# Single and combined swaps in a nanobody against acyl carrier protein

The target is the acyl carrier protein from Actinomycetes. Every structure and binding effect reported here was computed, not measured; the effects are plausible, but they remain predictions, and whether any of these designs really binds is unknown.

Target sequence: MPDLPSELTSILTANFDVPDAEISPGRSLNDLGIDSVATVELADLLQQQYRITIDDEELSTNNTVEQLIGLVAAKTDGT

Starting nanobody, numbered sequentially from its first residue: QVKLQQSGGGLVQPGGSLRLSCAASESTSALSVMGWYRQAPGNQRELVATISISGNTVYADSVKGRFTISRDNAKNTVYLQMNNLEPGDTAVYYCNLLDFSPSFSYSSYWGQGTQVTVSS

In silico complex, binder last:
Amino acid sequence: MPDLPSELTSILTANFDVPDAEISPGRSLNDLGIDSVATVELADLLQQQYRITIDDEELSTNNTVEQLIGLVAAKTDGT
Amino acid sequence: QVKLQQSGGGLVQPGGSLRLSCAASESTSALSVMGWYRQAPGNQRELVATISISGNTVYADSVKGRFTISRDNAKNTVYLQMNNLEPGDTAVYYCNLLDFSPSFSYSSYWGQGTQVTVSS
């Protein structure tokens, strides 16, 4: 799991066109231009890539980058 | 090595309240996330709430308006106030600390788990 921050950054840049320079731990998905429709797409990608389950209620535009990393890490740590 | 010590929990009637606490044995970095996840038998672990060191909070929709997460950075402690509890809130609640290095690598730590049971 040491690569999780870089992997999530790559997803945001490659799949959601977020400029790399704008990605920092304190920025919310909303700050990065990721709306509620895009969060559904993001959750789907994360579920497939990490083989985890993310319910609609668990990820929102209010998540910061560090909280997004935490959600994925928590789902992969103890499954 | 950071250790997380949880306290609180127990048996409560529907509509009741409980407060969970989780103290880290060492200071967290300037960039850390603490929070609560829960797991009922046969289910995957699910998010309850997280809070960043700057105070940004995230809640699962199922607990919004009923649960409040807060954090005392001086004590390295996170709290979860649970009001208007429902039978569906019954689970083992796990405290989590995600502690980032300046290089953006991280360490993840888990508490021992606290049973919360909501039963009439």

## S52A/Y59K

The first variant carried S52A and Y59K, both in CDR2, and its predicted affinity was essentially unchanged from that of the starting design, which remained the parent. S52 lay at the margin of the interface, lightly touching the target's E66 and Q67, and A52 did the same. Y59 only grazed the target's E57, as did K59. With so little contact at either position before or after, there was probably little for these swaps to disturb.

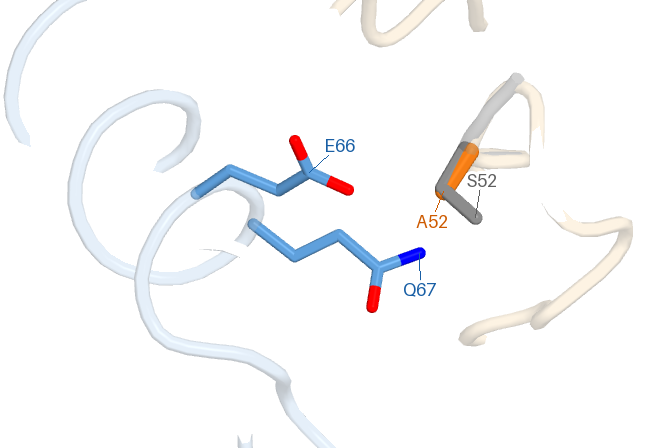
Close-up of S52A beside the target's E66 and Q67, with the old side chain in gray, the new one in orange and the target in blue. Here and below, any dashes link polar atoms that lie close in one sampled model; the description keeps to bonds found in a majority of the models.

## L31M/T57S/F100M

This variant combined L31M in CDR1, T57S in CDR2 and F100M in CDR3, and predicted affinity again stayed level with the parent, which was kept. M31 still rested against the target's P25, as L31 had. S57 kept the backbone hydrogen bond to the target's N62, which does not rely on the side chain. F100 had covered the target's E66 and I69, and M100 covered both and reached P25 as well. Elsewhere, binder S108 lost its hydrogen bond to the target's D77, while binder Q44 gained one to the backbone of T53. Methionine, like leucine and phenylalanine, is bulky and nonpolar, which may be why the two methionine swaps were tolerated.

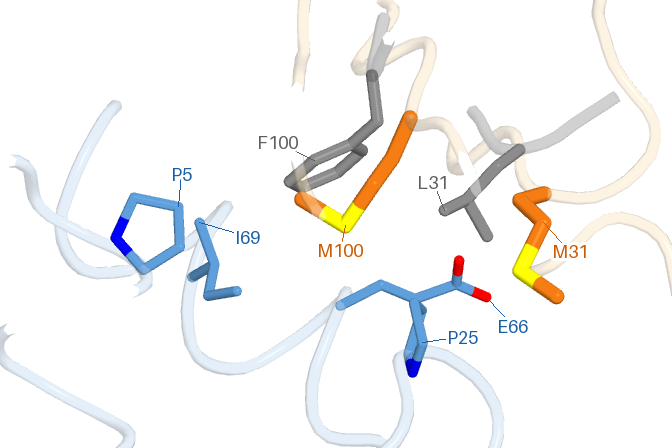
Close-up of F100M and L31M, with the target's P5, P25, E66 and I69.

## T50Y/Y106E

T50Y in CDR2 and Y106E in CDR3 were introduced together, and the pair was predicted to impair binding severely; the parent was retained. In the parent, T50 made a hydrogen bond to the target's Q67, and Y106 lay across a nonpolar patch formed by the target's L4, P5, I69 and A73. The variant gave no reliable modelled pose, so its new contacts cannot be described. A negatively charged glutamate is likely to suit that greasy patch poorly, but the pair does not show how much of the loss came from Y50.

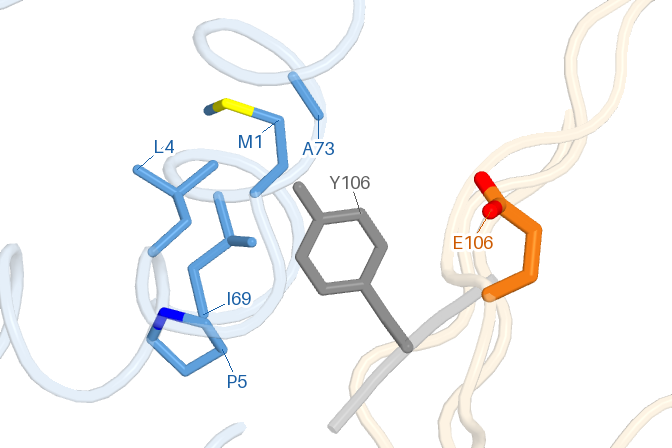
Y106E laid onto the earlier design's pose, with the target's M1, L4, P5, I69 and A73.

## V33K

The single swap V33K, in CDR1, was predicted to impair binding by a large margin, and the parent did not change. V33 had nestled against the target's E66 and Q67. No trustworthy placement was obtained for K33. Lysine's positive charge might have been expected to favor E66, yet the predicted loss was large. The likelier reading is that this spot accepts a compact nonpolar side chain far better than a long charged one.

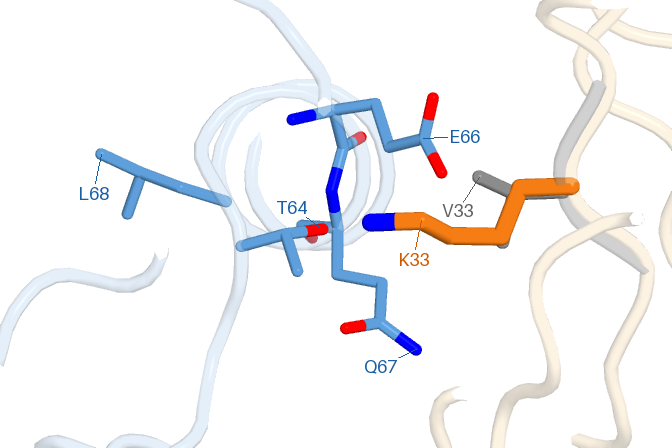
V33K laid onto the earlier design's pose, with the target's T64, E66, Q67 and L68.

## N56L/F104L/Y106F

With N56L in CDR2 and F104L and Y106F in CDR3, predicted affinity fell sharply, so the parent stood. N56 had been a busy polar contact: its side chain bonded to the backbone of the target's N62 and to Q67, its own backbone also bonded to Q67, and it touched T64. F104 had covered the target's P5, P25 and I69, next to the patch under Y106. The modelling could not place the variant with confidence. Leucine cannot form the side-chain hydrogen bonds that N56 made, which may have contributed, but the three swaps cannot be separated.

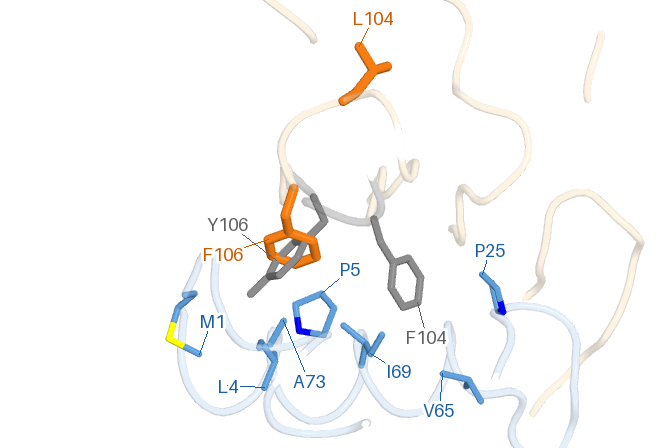
Y106F and F104L laid onto the earlier design's pose, with the target's M1, L4, P5, P25, V65, I69 and A73.

## S108A

S108A, a lone swap in CDR3, was predicted to impair binding plainly, and it was not carried forward. S108 had made a hydrogen bond to the target's D77, near the end of the chain. A108 made no lasting contact with the target, and the neighboring binder residue W110 lost its packing against D77, though Q44 gained a hydrogen bond to the backbone of the target's T53. Alanine is probably too small and too nonpolar to replace what serine did here.

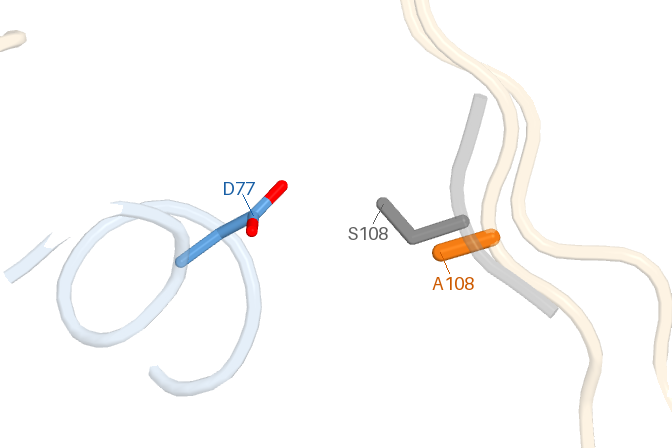
Close-up of S108A, with the target's D77.

## Y106R

Y106R, tested alone in CDR3, caused a large predicted loss of affinity, leaving the parent in place. The parent's tyrosine covered the target's L4, P5, I69 and A73; the arginine variant had no dependable pose. Since nothing else was altered, the loss belongs to this swap. A charged, non-aromatic side chain is presumably a poor cover for such a nonpolar surface.

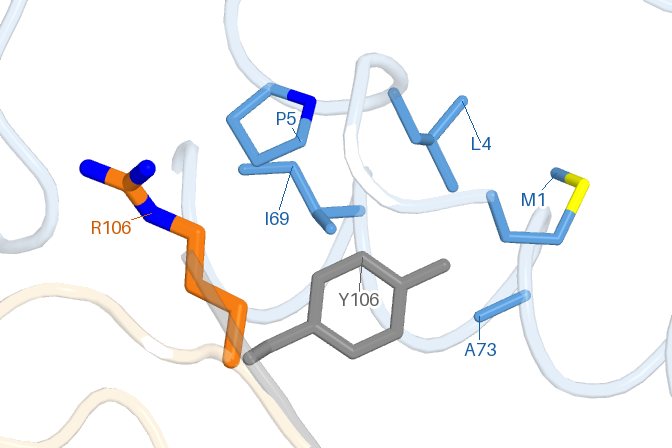
Y106R laid onto the earlier design's pose, with the target's M1, L4, P5, I69 and A73.

## N56E/L98S/Y106A

This variant joined N56E in CDR2 to L98S and Y106A in CDR3, and it too was predicted to bind far more weakly than the parent, which was kept. The parent's L98 sat against the target's I69 and G70, close to the patch covered by Y106, while N56 supplied hydrogen bonds to N62 and Q67. The model did not settle on a pose for the variant. L98S and Y106A both remove nonpolar bulk from the same region, a plausible source of the loss, although the share due to each swap is unknown.

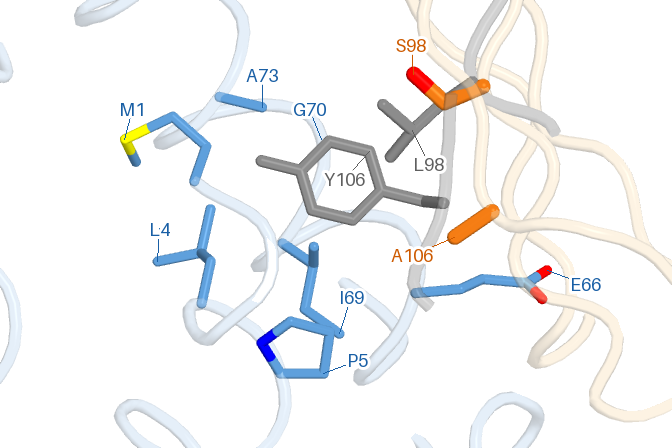
Y106A and L98S laid onto the earlier design's pose, with the target's M1, L4, P5, E66, I69, G70 and A73.

## S108L

S108L, made alone in CDR3, was predicted to improve binding plainly, and it became the new parent. The serine's hydrogen bond to the target's D77 disappeared, but L108 lay against both A73 and D77. Two other contacts were lost: the hydrogen bond from binder Y37 to the backbone of G70, and the packing of W110 against D77. The prediction suggests that nonpolar contact was worth more here than the serine's hydrogen bond. Leucine is large enough to provide it, whereas alanine was not.

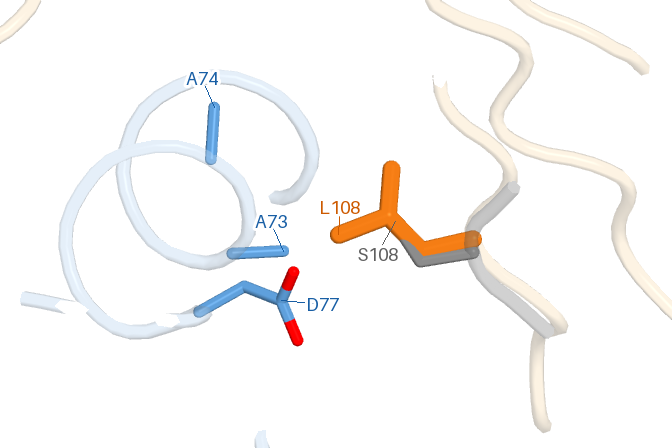
Close-up of S108L, with the target's A73, A74 and D77.

## L31F/S52D

L31F in CDR1 and S52D in CDR2 were added to the L108 parent, and predicted affinity dropped by a large margin; the pair was set aside. F31 still lay against the target's P25, as L31 had. D52, however, placed a negative charge close to the target's negatively charged E66, and the N56 side chain lost its hydrogen bonds to Q67 and to the backbone of N62. Repulsion between the two acids is a reasonable explanation, though F31 was not tested separately.

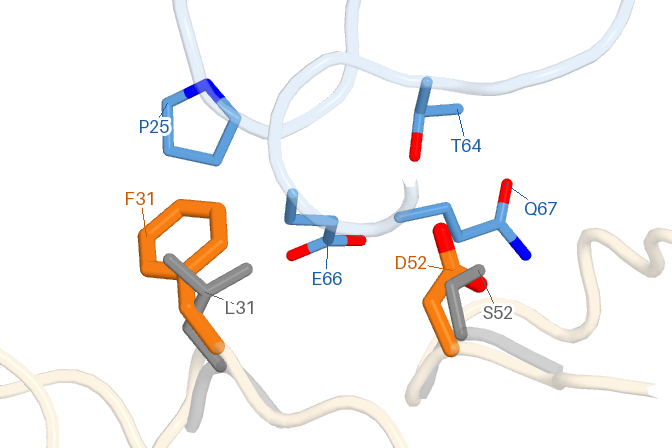
Close-up of S52D and L31F, with the target's P25, T64, E66 and Q67.

## N96D/Y106R

Here N96D accompanied Y106R, both in CDR3, and the variant was predicted to bind far more weakly than the parent, which was left as it was. N96 had only skimmed the target's A74, while Y106 still covered L4, P5, I69 and A73. Neither new side chain could be placed reliably. Y106R had already been predicted to be severely damaging by itself, so this result says little about D96.

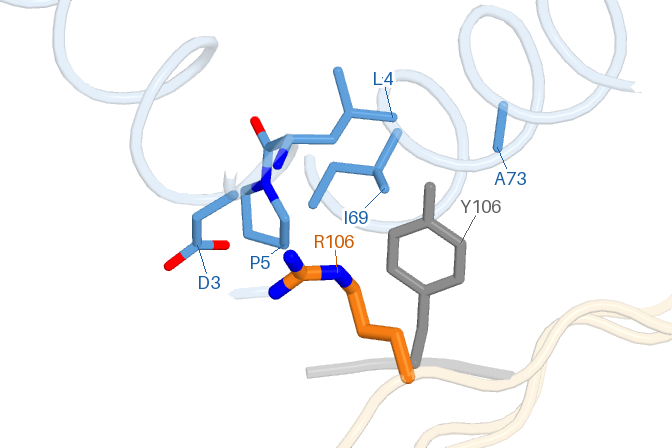
Y106R laid onto the earlier design's pose, with the target's D3, L4, P5, I69 and A73.

## L31K

L31K, a single CDR1 swap, left predicted affinity about where it was, and the parent was unchanged. L31 had rested on the target's P25; K31 held no lasting contact with the target. Losing that one nonpolar contact evidently cost little in the prediction, perhaps because lysine can keep its charge in water at the edge of the interface.

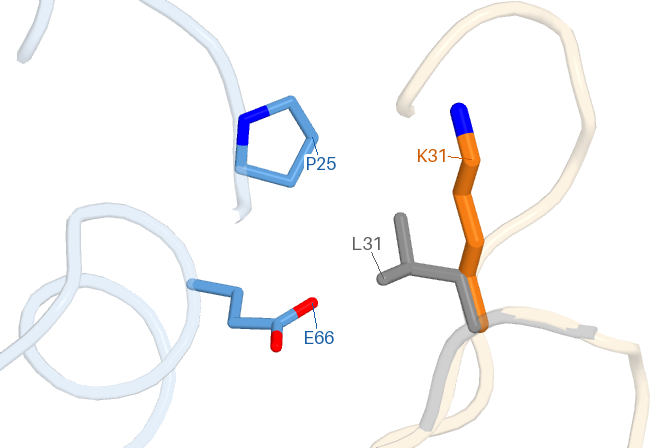
Close-up of L31K, with the target's P25 and E66.

## A30S/D99L

A30S in CDR1 and D99L in CDR3 were made together, and the variant was predicted to improve binding plainly; both swaps were carried forward. Neither A30 nor D99 had held the target in the parent, and neither S30 nor L99 did so afterward. The contacts therefore do not explain the gain, and the pair does not reveal which swap mattered.

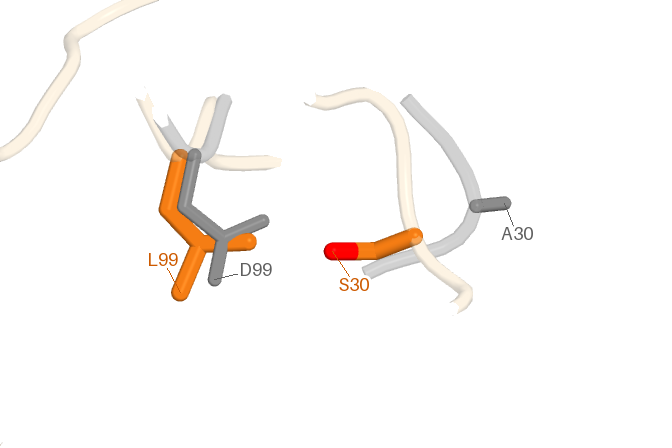
Close-up of A30S and D99L, with no target residue close enough to be drawn.

## V33N/T57Y/V58Y

V33N in CDR1 was combined with T57Y and V58Y in CDR2, and the variant was predicted to impair binding heavily, so the parent persisted. V33 had been in contact with the target's E66 and Q67, V58 had touched N63, and the backbone of T57 had bonded to N62. No credible pose emerged for the variant. Two tyrosines side by side add considerable bulk where the parent had small side chains, and crowding is possible, but N33 may have been equally to blame.

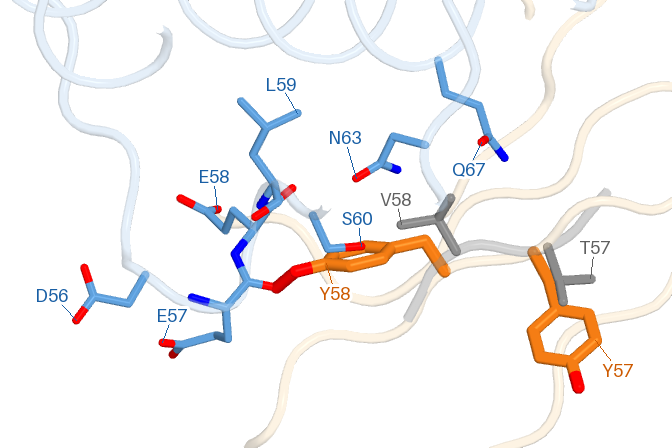
Close-up of V58Y and T57Y, with the target's D56, E57, E58, L59, S60, N63 and Q67.

## L31K with S30 and L99 in place

L31K was made again, now on the parent carrying S30 and L99, and predicted affinity once more held steady; the parent was retained. As before, K31 gave up the contact with the target's P25. This time nearby binder residues shifted: S52 settled against E66 and Q67, and I53 gained a backbone hydrogen bond to E66, while V33 lost its contact with Q67. These gains may have offset the losses.

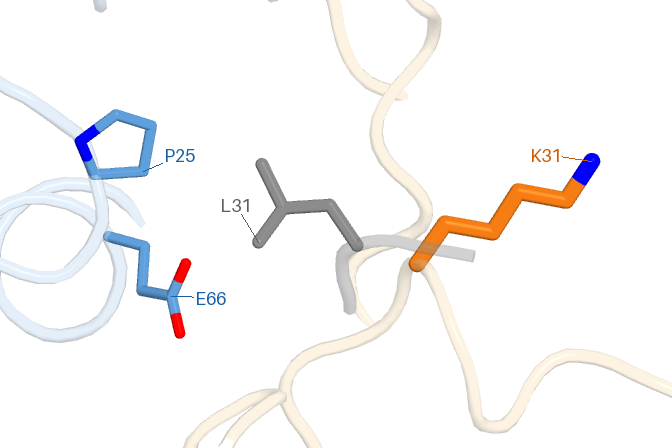
Close-up of L31K on the later parent, with the target's P25 and E66.

## I51T/L108I

I51T in CDR2 and L108I in CDR3 together produced no real change in predicted affinity, and the parent was kept. I51 had brushed the target's Q67, and T51 did likewise. L108 had lain against A73, and I108 touched both A73 and D77. Isoleucine and leucine are similar in size and equally free of charge, which probably explains why one could stand in for the other.

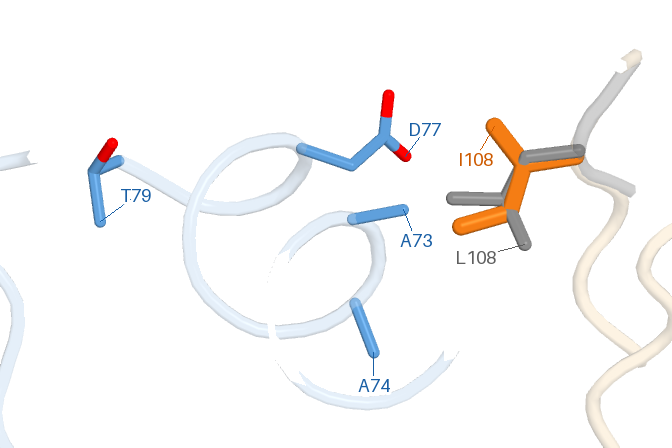
Close-up of L108I, with the target's A73, A74, D77 and T79.

## S32N/S52T/S54D

S32N in CDR1 joined S52T and S54D in CDR2, and the variant was predicted to improve binding plainly, making it the new parent. N32 came into light contact with the target's E66, which S32 had not touched. T52 rested more firmly than S52 on E66 and Q67, and D54, like S54, stayed clear of the target. Two contacts were lost: N56 with T64, and the backbone hydrogen bond from T57 to N62. Threonine's extra methyl group may have helped at position 52, but the three swaps were not separated.

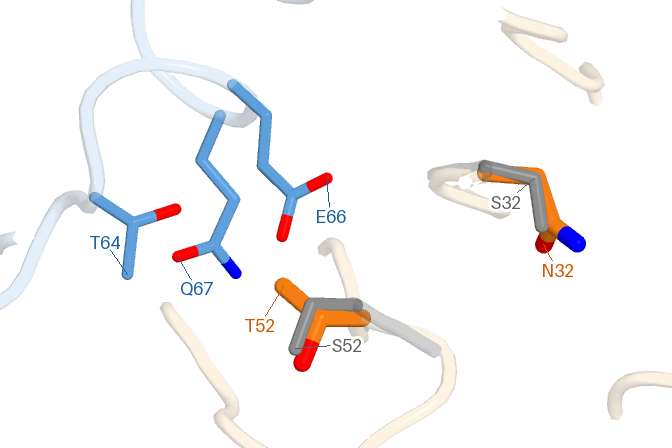
Close-up of S52T and S32N, with the target's T64, E66 and Q67.

## N96K/F100M/Y106H

N96K, F100M and Y106H, all in CDR3, were combined on this parent, and predicted affinity fell steeply; none was kept. F100 had covered the target's E66 and I69, Y106 the patch of L4, P5, I69 and A73, and N96 had only grazed A74. The variant had no reliable pose. Histidine is smaller and more polar than tyrosine, which may have weakened cover over the patch, though the other two swaps could have contributed.

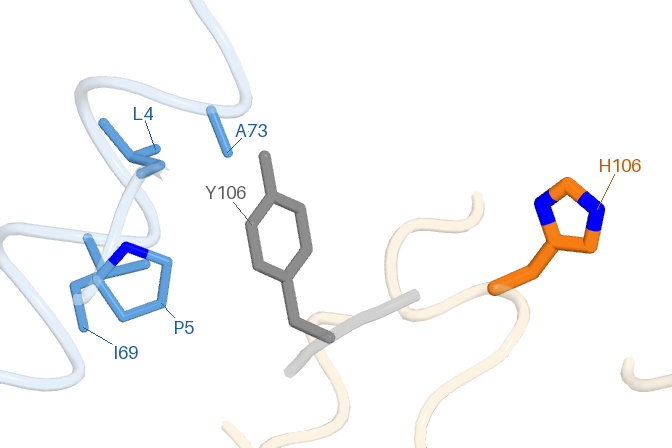
Y106H laid onto the earlier design's pose, with the target's L4, P5, I69 and A73.

## The final design

The best design was the parent carrying A30S, S32N, S52T, S54D, D99L and S108L, predicted to bind far more strongly than the starting nanobody.

Final sequence: QVKLQQSGGGLVQPGGSLRLSCAASESTSSLNVMGWYRQAPGNQRELVATITIDGNTVYADSVKGRFTISRDNAKNTVYLQMNNLEPGDTAVYYCNLLLFSPSFSYSLYWGQGTQVTVSS

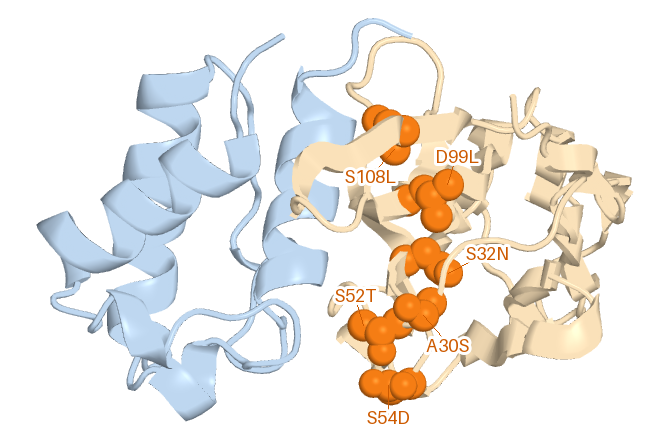
The whole final complex, with the target in pale blue, the binder in pale orange and the side chains that differ from the start as orange spheres.

## What this target wants from a binder

The predictions favor a nonpolar, largely aromatic CDR3 surface over the target's L4, P5, I69 and A73. Tyrosine at 106 is the clearest requirement: arginine alone was predicted to be severely damaging, and every combination that replaced this tyrosine also fared far worse. F104 and L98 cover adjoining surface and are best kept, though they were changed only in combinations. F100 seems more forgiving, since methionine was tolerated in one combination.

Position 108 favors a larger nonpolar side chain against A73 and D77. Leucine was predicted to be better than serine, isoleucine appeared equivalent to leucine, and alanine was worse than serine.

Around E66 and Q67, position 33 wants a compact nonpolar residue and should not be given lysine. Threonine at 52 is a sensible choice, whereas an acid there risks repulsion from E66; both views rest on combined swaps. N56 is worth keeping for its hydrogen bonds to N62 and Q67, although its own contribution was never isolated. Position 31 is permissive, accepting even lysine.

The benefit of S30 with L99, and the roles of N32 and D54, remain unexplained by contacts, so they are better treated as leads than as rules.